Improving a minibinder against a bacterial aspartyl protease

The target is a bacterial aspartyl protease: MGLVYADLEVRRESGPSCNVRFLVDSGATLSVLPWQVWHTLGLKPLRSMVFTLADGTTMRRRVSGCWFRFRGIEAPSPVILGQRRDTALLGTLTLEALGLVLNPFERTLRPMRMILALAGLRERVEPRPSRRLGRRGTCPGRMLTCDA

The starting binder is: EKIEEYKLRSLIFTLIEKNGEEYFEIEYLGEGRLKREMYSSKDALKYFKRHVKVMSEVFGPENVKYVIIKVE

Folding the sequences together gives this model.
């Protein structure tokens, strides 16, 4: 089985970006940033999480979040703050956030489908841009909140 | 453990259902800037649920909100 790599930009919400070559790992939920990448970005840990390995042992890793960009598509995603010897891994949660699927025959990442965002559909304090008519917060219908 | 304050406090995940299609939106509120990404997928509901769950575990449930909007 050949390895699949993808080049993405990663960054904090503000600040410089890093170009990183990730190994696409469809068996991993969270992406992993190598130590020098997240150090250069200045990422701060948000929490520690415990992961169970295949042999039943556990390990603890700090996690954070950052922005990923691939061919004009951006999304935030959580990341494991990798140790010095960890490689860059692109996990399924980040792929899903970017709307990407692995094509196993071509060994490439392909976009699912891109739709223009529908802004301002929730009842929030701030007004939302209206369409060409200039109206605020207009949406074609809504449920204010729901359970997950 | 307490996680150091993340300067940005809110992620909002929105699932929109319109005309038989589902759209998944991520909204990230930070440093006075609003970021949004949305896409349509037959798996949008699945991704929405996974992201809400995992992001709540990572960022804390108080920093993650969700909305479901049905357009009728």
């Amino acid at each position: 089985m050949g390895l699949v790599y993808a080049d993405l930009e990663v960054r904090r919400e503000s600040g410089p970006s890093c170009n990183v070559r990730f190994l696409v790992d469809s068996g991993a939920t969270l992406s992993v940033l190598p130590w020098q990448v997240w150090h250069t970005l200045g990422l701060k840990p948000l929490r520690s999480m415990v992961f169970t390995l295949a042999d039943g042992t556990t390990m603890r890793r700090r996690v954070s979040g950052c922005w990923f960009r691939f061919r004009g598509i951006e999304a935030p995603s959580p990341v494991i703050l990798g140790q010095r010897r960890d490689t860059a891994l692109l996990g399924t949660l980040t792929l899903e956030a970017l709307g990407l699927v692995l094509n196993p025959f071509e060994r490439t990442l392909r976009p699912m489908r891109m739709i223009l965002a529908l802004a301002g559909l929730r009842e929030r304090v701030e007004p939302r841009p209206s369409r060409r008519l200039g109206r605020r917060g207009t949406c074609p219908g809504r449920m204010l909140t729901c359970d997950a | 453990e307490k996680i150091e304050e993340y300067k940005l406090r809110s992620l909002i995940f929105t699932l929109i259902e319109k005309n038989g299609e589902e759209y998944f939106e991520i909204e990230y509120l930070g440093e006075g800037r609003l970021k949004r990404e949305m896409y349509s997928s037959k798996d949008a509901l699945k991704y929405f649920k996974r992201h809400v769950k995992v992001m709540s575990e990572v960022f804390g449930p108080e920093n993650v909100k969700y909305v479901i909007i049905k357009v009728e």

All structures and binding outcomes here are computed predictions, not laboratory measurements.

Problem: Evaluate the effect of changing the binder's tyrosine 28 to histidine on its predicted affinity for the target.

Solution: There is no discernible effect on predicted affinity. Position 28 lies in the binder's second strand. The binder cannot be placed reliably on the target with either ring, so the starting design remains the running best.

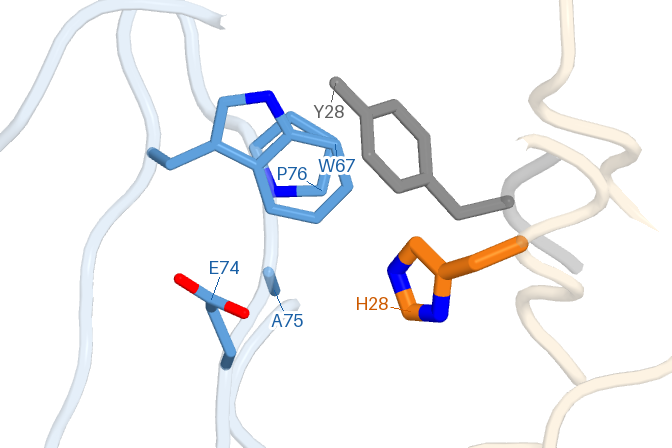
Tyrosine 28 (gray) to histidine (orange), with target Trp67, Glu74, Ala75 and Pro76 in blue and the old binder laid onto the new pose. Only one of the repeated predictions is pictured each time, with dashes for its possible hydrogen bonds; the text follows the consensus of the predictions, so the two can differ.

Problem: Does changing the binder's arginine 36 to lysine help or hurt?

Solution: Neither, according to the prediction. The change keeps a positive charge on the third strand and leaves the binder's placement uncertain. Arg36 stays.

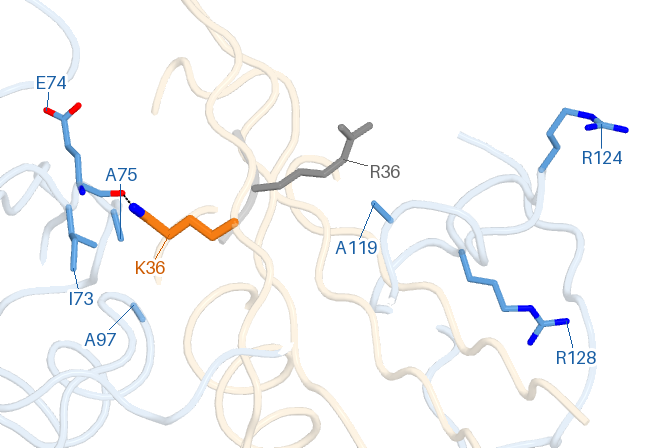
Arginine 36 to lysine, with target residues including Ile73, Glu74, Ala75 and Ala97.

Problem: Would changing the binder's threonine 14 to glutamate disrupt predicted binding?

Solution: No, modelled binding looks undisturbed. The first strand gains a negative charge, but there is no dependable interface before or after, and the change is not kept.

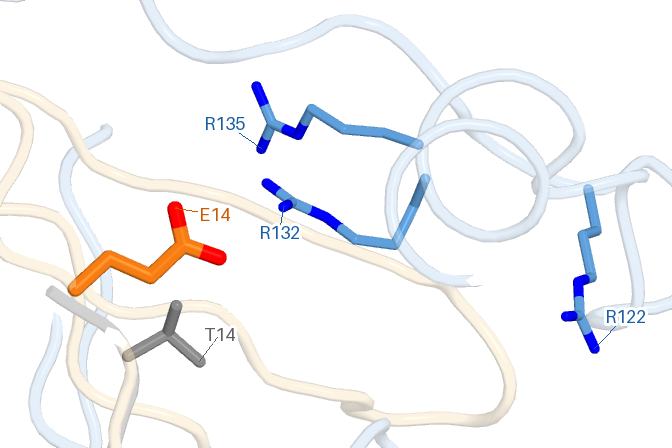
Threonine 14 to glutamate, with target Arg122, Arg132 and Arg135.

Problem: Is predicted binding gained or reduced on changing the binder's leucine 29 to histidine?

Solution: Neither; the prediction is essentially unchanged. A polar ring replaces a hydrophobic side chain in the second strand without settling where the binder sits. Leu29 stays.

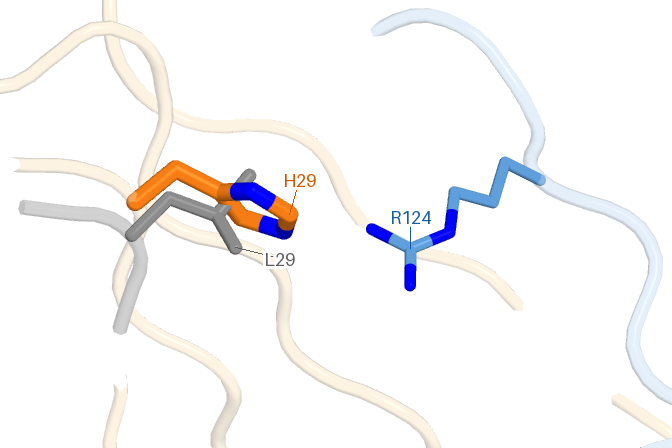
Leucine 29 to histidine, overlaid in the new pose, with target Arg124.

Problem: True or false: the variant changing the binder's tyrosine 66 to serine would outperform the running best in predicted binding.

Solution: False, the two are predicted to tie. The fourth strand loses an aromatic ring, but neither design docks clearly enough for contacts to be compared. Tyr66 stays.

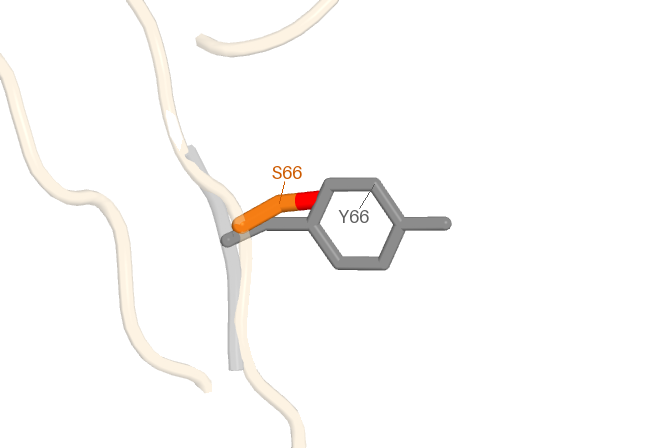
Tyrosine 66 to serine, overlaid in the new pose, with no target residue close enough to draw.

Problem: Describe how the variant changing the binder's lysine 35 to tryptophan is expected to bind compared with the running best.

Solution: It is expected to bind about as the running best does. A large aromatic group on the third strand leaves the docking unresolved, so this change is also set aside.

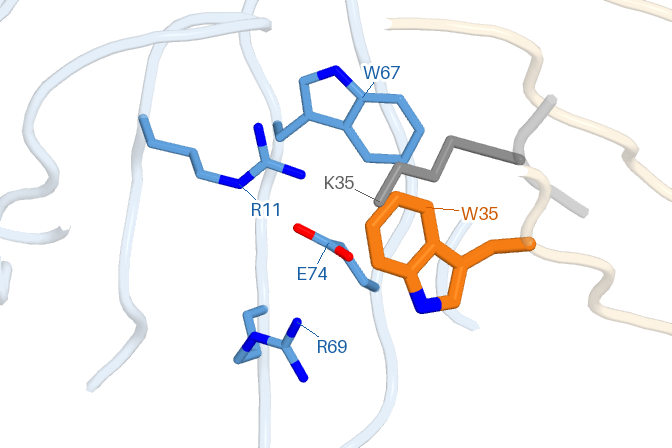
Lysine 35 to tryptophan, with target Arg11, Trp67, Arg69 and Glu74.

Problem: Evaluate the effect of changing the binder's tyrosine 66 to histidine on computed affinity.

Solution: Computed affinity stays about the same. Where Tyr66 has no reliable placement, the histidine just grazes target Ser130. That slight contact brings no evident advantage, and the starting design is still the running best.

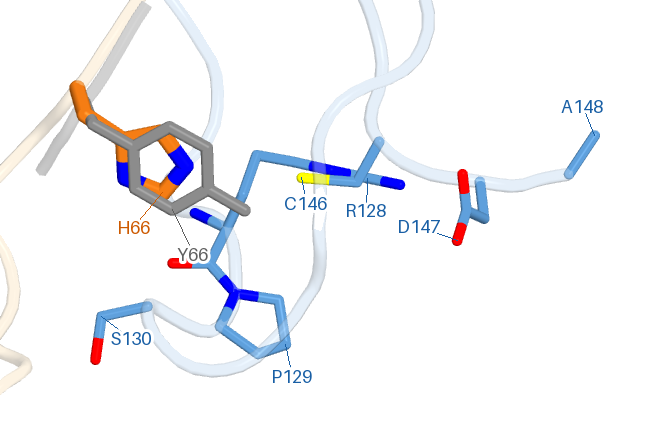
Tyrosine 66 to histidine, with target residues including Arg128, Pro129 and Ser130.

Problem: Does changing the binder's leucine 11 to phenylalanine help or hurt?

Solution: It helps predicted binding greatly. With leucine at this first-strand position, the binder has no settled place on the target. With phenylalanine, it takes up a defined pose in which the new ring rests against target Pro76. Flat aromatic faces pair well with proline rings, so this contact plausibly provides an anchor that branched leucine cannot. The Phe11 variant becomes the running best.

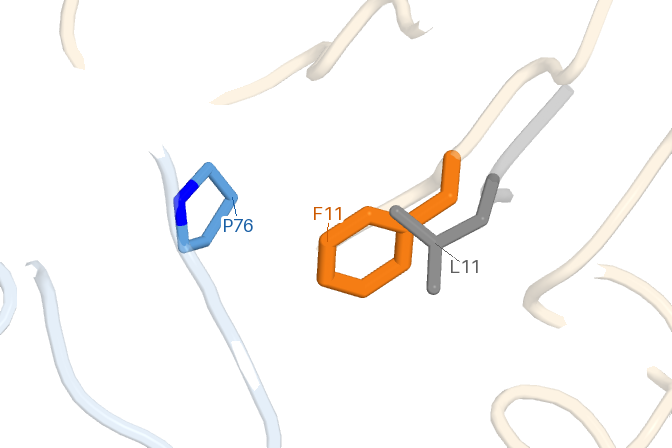
Leucine 11 to phenylalanine, with target Pro76.

Problem: Would changing the binder's isoleucine 3 to leucine disrupt predicted binding?

Solution: Yes, binding is predicted to weaken. Position 3 lies in a loop near the start of the binder, and neither side chain keeps a consistent contact with the target. The contacts do not explain the loss. Ile3 stays.

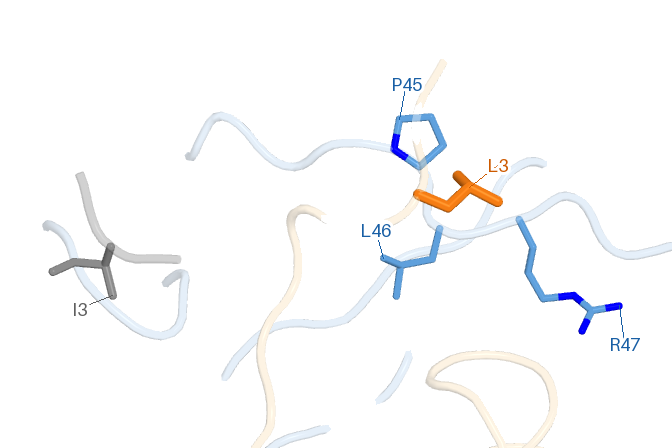
Isoleucine 3 to leucine, overlaid in the new pose, with target Pro45, Leu46 and Arg47.

Problem: Is predicted binding gained or reduced on changing the binder's glutamate 27 to lysine?

Solution: Predicted binding is reduced. Glu27, in the second strand, forms a salt bridge with target Arg122, whereas lysine puts a positive charge beside that arginine. The binder shifts, and although its Lys35 now meets target Glu74, its Ile12 and Thr14 come away from target Arg122, and Ile12 also leaves target Pro127. Turning attraction into repulsion is the likely cause. Glu27 stays.

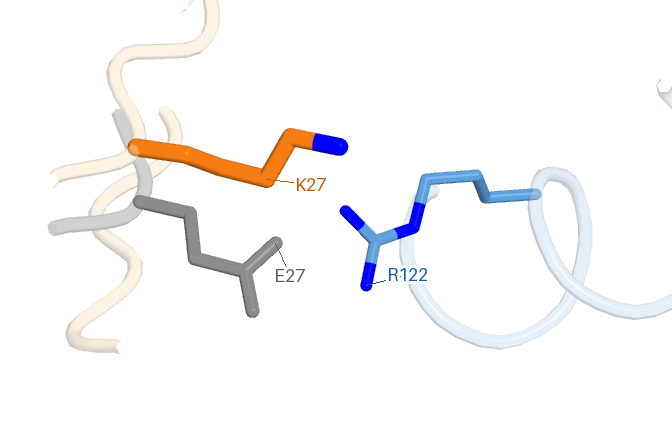
Glutamate 27 to lysine, with target Arg122.

Problem: True or false: with Phe11 now in the binder, changing its tyrosine 66 to histidine would beat the running best in predicted binding.

Solution: False, the variant is predicted to underperform. Tyr66 now makes a backbone-to-backbone hydrogen bond with target Arg128 and lies against that residue, Pro129, Ser130, Arg132 and Leu133. Histidine holds none of these contacts steadily. The pose moves, parting binder Phe48 from target Leu133 and binder Ile12 and Thr14 from target Arg122. The same change is neutral in the starting design, probably because that design has no settled interface to lose. Tyr66 stays.

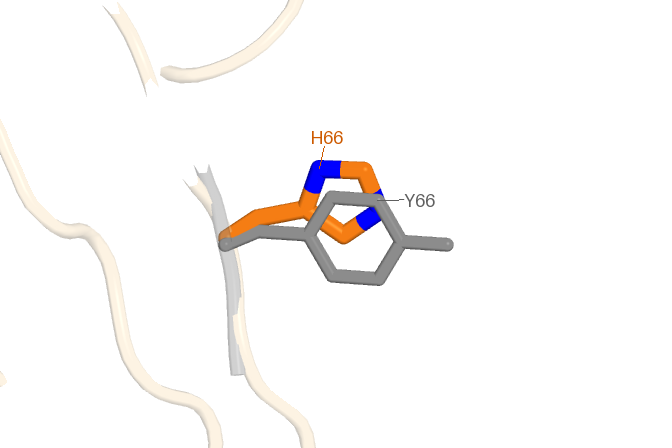
Tyrosine 66 to histidine, overlaid in the new pose, with no target residue near enough to show.

Problem: Describe how the variant changing the binder's arginine 50 to alanine is expected to bind compared with the running best.

Solution: It is expected to bind far more weakly. From the binder's helix, Arg50 forms a salt bridge with target Glu96, hydrogen-bonds to target Thr92 and leans on target Leu93. Alanine has neither the reach nor the charge to do the same, and the binder no longer docks reliably. This suggests that the arginine helps hold the whole arrangement in place, and it stays.

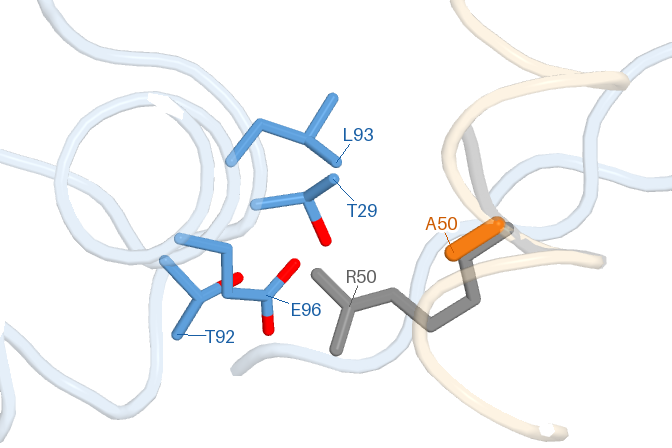
Arginine 50 to alanine, with target Thr29, Thr92, Leu93 and Glu96.

Problem: Evaluate the effect of changing the binder's glutamate 37 to asparagine on predicted affinity.

Solution: Predicted affinity increases sharply. Glu37, in the third strand, only brushes a hydrophobic stretch of the target: Met114, Ile115, Leu116, Leu118 and Ala119. Asparagine sits against Met114 and hydrogen-bonds to the backbone of target Glu74. A short, neutral amide probably suits these surroundings better than a charge with no partner.

The binder also repositions, so the gain may not be purely local. Its Arg33 and Lys35 reach target Trp67, with Arg33 coming near the like charge of target Arg11. Meanwhile, its Arg36 lets go of target Ala97 and Leu98, and its Tyr39 leaves target Arg113. Asn37 joins Phe11 in the running best.

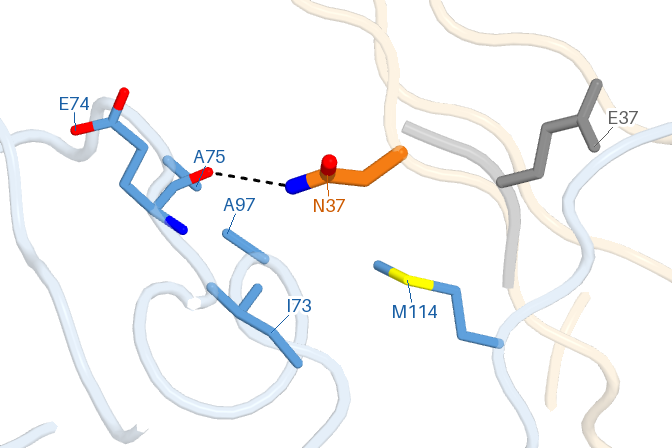
Glutamate 37 to asparagine, overlaid in the new pose, with target Ile73, Glu74, Ala75, Ala97 and Met114.

Problem: Does changing the binder's tyrosine 28 to tryptophan help or hurt?

Solution: It helps, according to the prediction. Tyr28 hydrogen-bonds to target Glu13 and lies against that residue, Trp67 and Pro76. Tryptophan gives up Glu13 but keeps the other two and extends over target Glu74 and Ala75, so its larger ring system seems to cover this patch more fully. Nearby, binder Glu31 gains a salt bridge with target Arg11 and a backbone hydrogen bond to target Glu13. Binder Arg33 and Lys35 leave Trp67, and Arg33 no longer crowds the positive charge of Arg11, which may also contribute. Trp28 is carried forward in the running best.

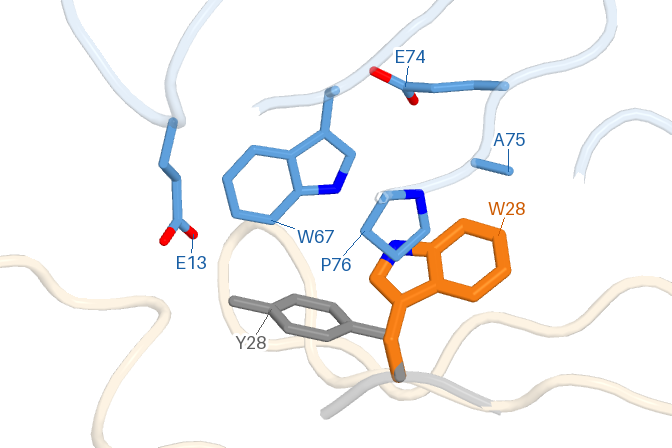
Tyrosine 28 to tryptophan, with target Glu13, Trp67, Glu74, Ala75 and Pro76.

Problem: Would changing the binder's glutamate 5 to tyrosine disrupt predicted binding?

Solution: No, computed binding looks undisturbed. This loop glutamate only skims target Glu13, and tyrosine skims Glu13 and Trp67. Binder Lys49 picks up a contact with target Gly137, to no clear benefit. Position 5 appears too peripheral to matter much, and Glu5 stays.

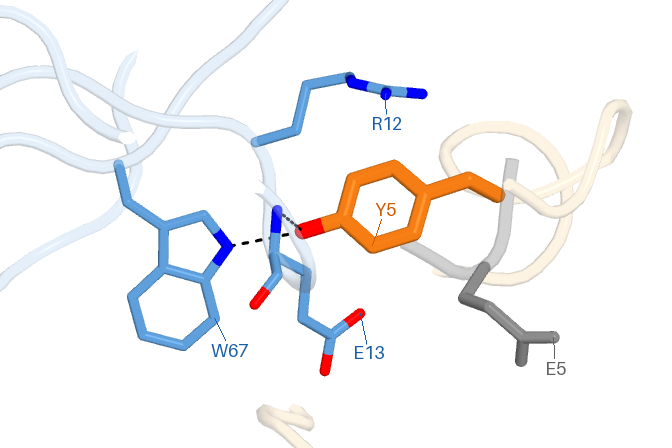
Glutamate 5 to tyrosine, with target Arg12, Glu13 and Trp67.

Problem: Is predicted binding gained or reduced on changing the binder's methionine 55 to phenylalanine?

Solution: Neither; it is predicted to be about the same. Met55, in the helix, rests on target Pro78. Phenylalanine keeps that contact and also reaches target Leu93. Either hydrophobic side chain seems adequate, and an added contact need not improve a design. Met55 stays.

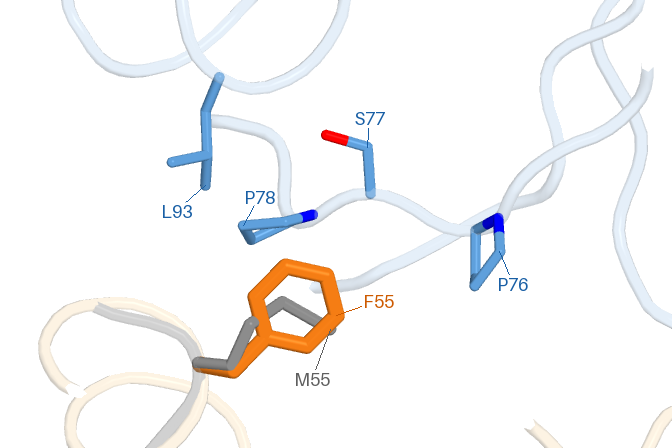
Methionine 55 to phenylalanine, with target Pro76, Ser77, Pro78 and Leu93.

Problem: True or false: the variant changing the binder's tyrosine 39 to alanine would outperform the running best in predicted binding.

Solution: False, it is predicted to underperform by a wide margin. Tyr39, in the third strand, hydrogen-bonds to the backbone of target Ala97 and Leu98 and nestles among those residues, Gly99, Met112 and Met114. Alanine scarcely reaches Met112.

The pose shifts too: binder Ile12, Ile16 and Trp28 lose target Pro127, Leu118 and Glu74, respectively, and binder Glu31 approaches the like charge of target Glu13. New contacts from binder Arg36 to target Glu74 and Leu98 do not make up the loss. Tyrosine probably fits because its ring covers hydrophobic surface while its hydroxyl pairs with exposed backbone. Tyr39 stays.

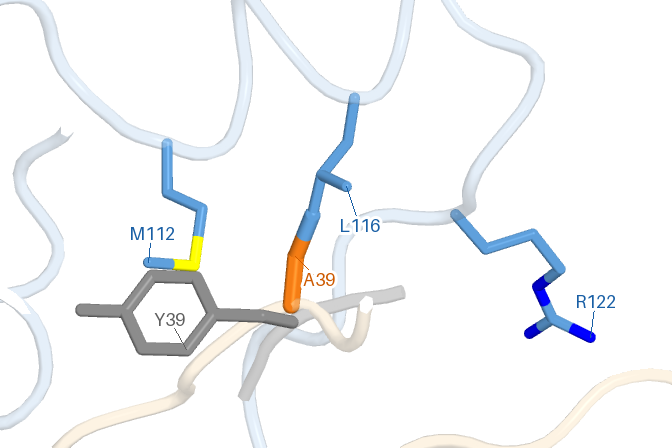
Tyrosine 39 to alanine, overlaid in the new pose, with target Met112, Leu116 and Arg122.

Problem: Describe how the variant changing the binder's isoleucine 26 to valine is expected to bind compared with the running best.

Solution: It is expected to bind more weakly. Ile26, in the second strand, sits against target Ala97, which valine, one carbon smaller, hardly reaches. Binder Ile69 also loses target Leu121, while binder Lys7 gains a contact with target Glu13. The shorter side chain likely leaves a gap in the packing. Ile26 stays.

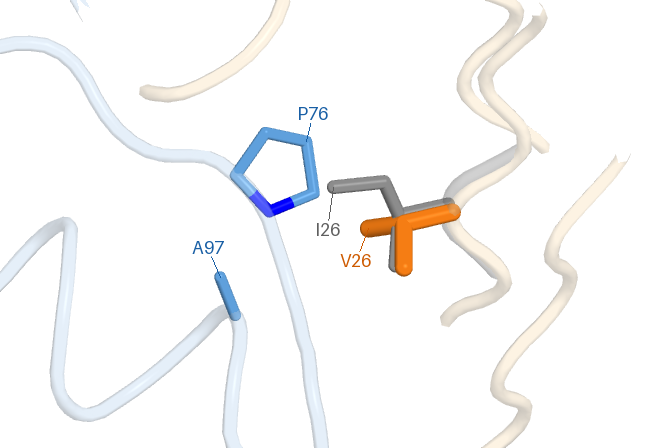
Isoleucine 26 to valine, with target Pro76 and Ala97.

The best design overall carries three changes: leucine 11 to phenylalanine, glutamate 37 to asparagine and tyrosine 28 to tryptophan. It is predicted to bind far better than the starting design, and its interface is modelled with confidence.

Its sequence is: EKIEEYKLRSFIFTLIEKNGEEYFEIEWLGEGRLKRNMYSSKDALKYFKRHVKVMSEVFGPENVKYVIIKVE

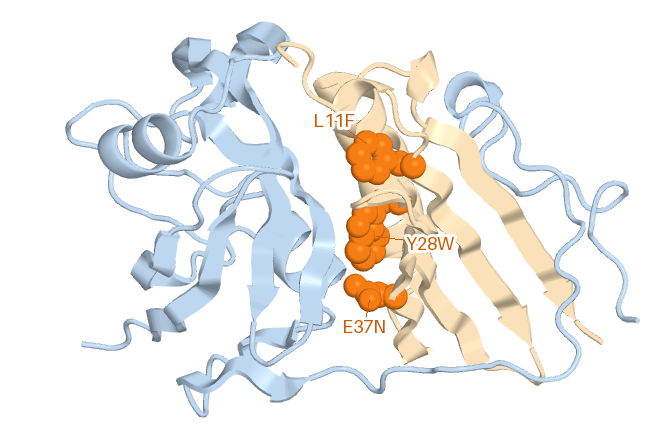
The whole final complex, with the target pale blue, the binder pale orange and the side chains that differ from the start as orange spheres.

Against this target, the predictions favor aromatic side chains around target Pro76: phenylalanine at binder position 11, and tryptophan at 28, which also covers target Trp67, Glu74 and Ala75. At binder position 37, they favor a neutral amide that can hydrogen-bond to the target's backbone. Around target Ala97, they favor the ring and hydroxyl of binder Tyr39 and the full length of binder Ile26. Binder Arg50 supplies a long, positive partner for target Glu96, and binder Tyr66 lays a broad ring along the target from Arg128 to Leu133. At binder position 55, either methionine or phenylalanine serves against target Pro78.

The final model also pairs the backbones of binder Met38 and Ser40 with target Ile115 and Arg113, and sets binder Val58 and Phe59 against target Pro78, though no variant tests these positions.

The predictions argue against trimming binder positions 26, 39, 50 or 66 once the interface has formed, placing a positive charge at 27 beside target Arg122, or leaving a glutamate at 37 beside the target's hydrophobic stretch. They also favor keeping binder Ile3, for reasons the contacts do not reveal.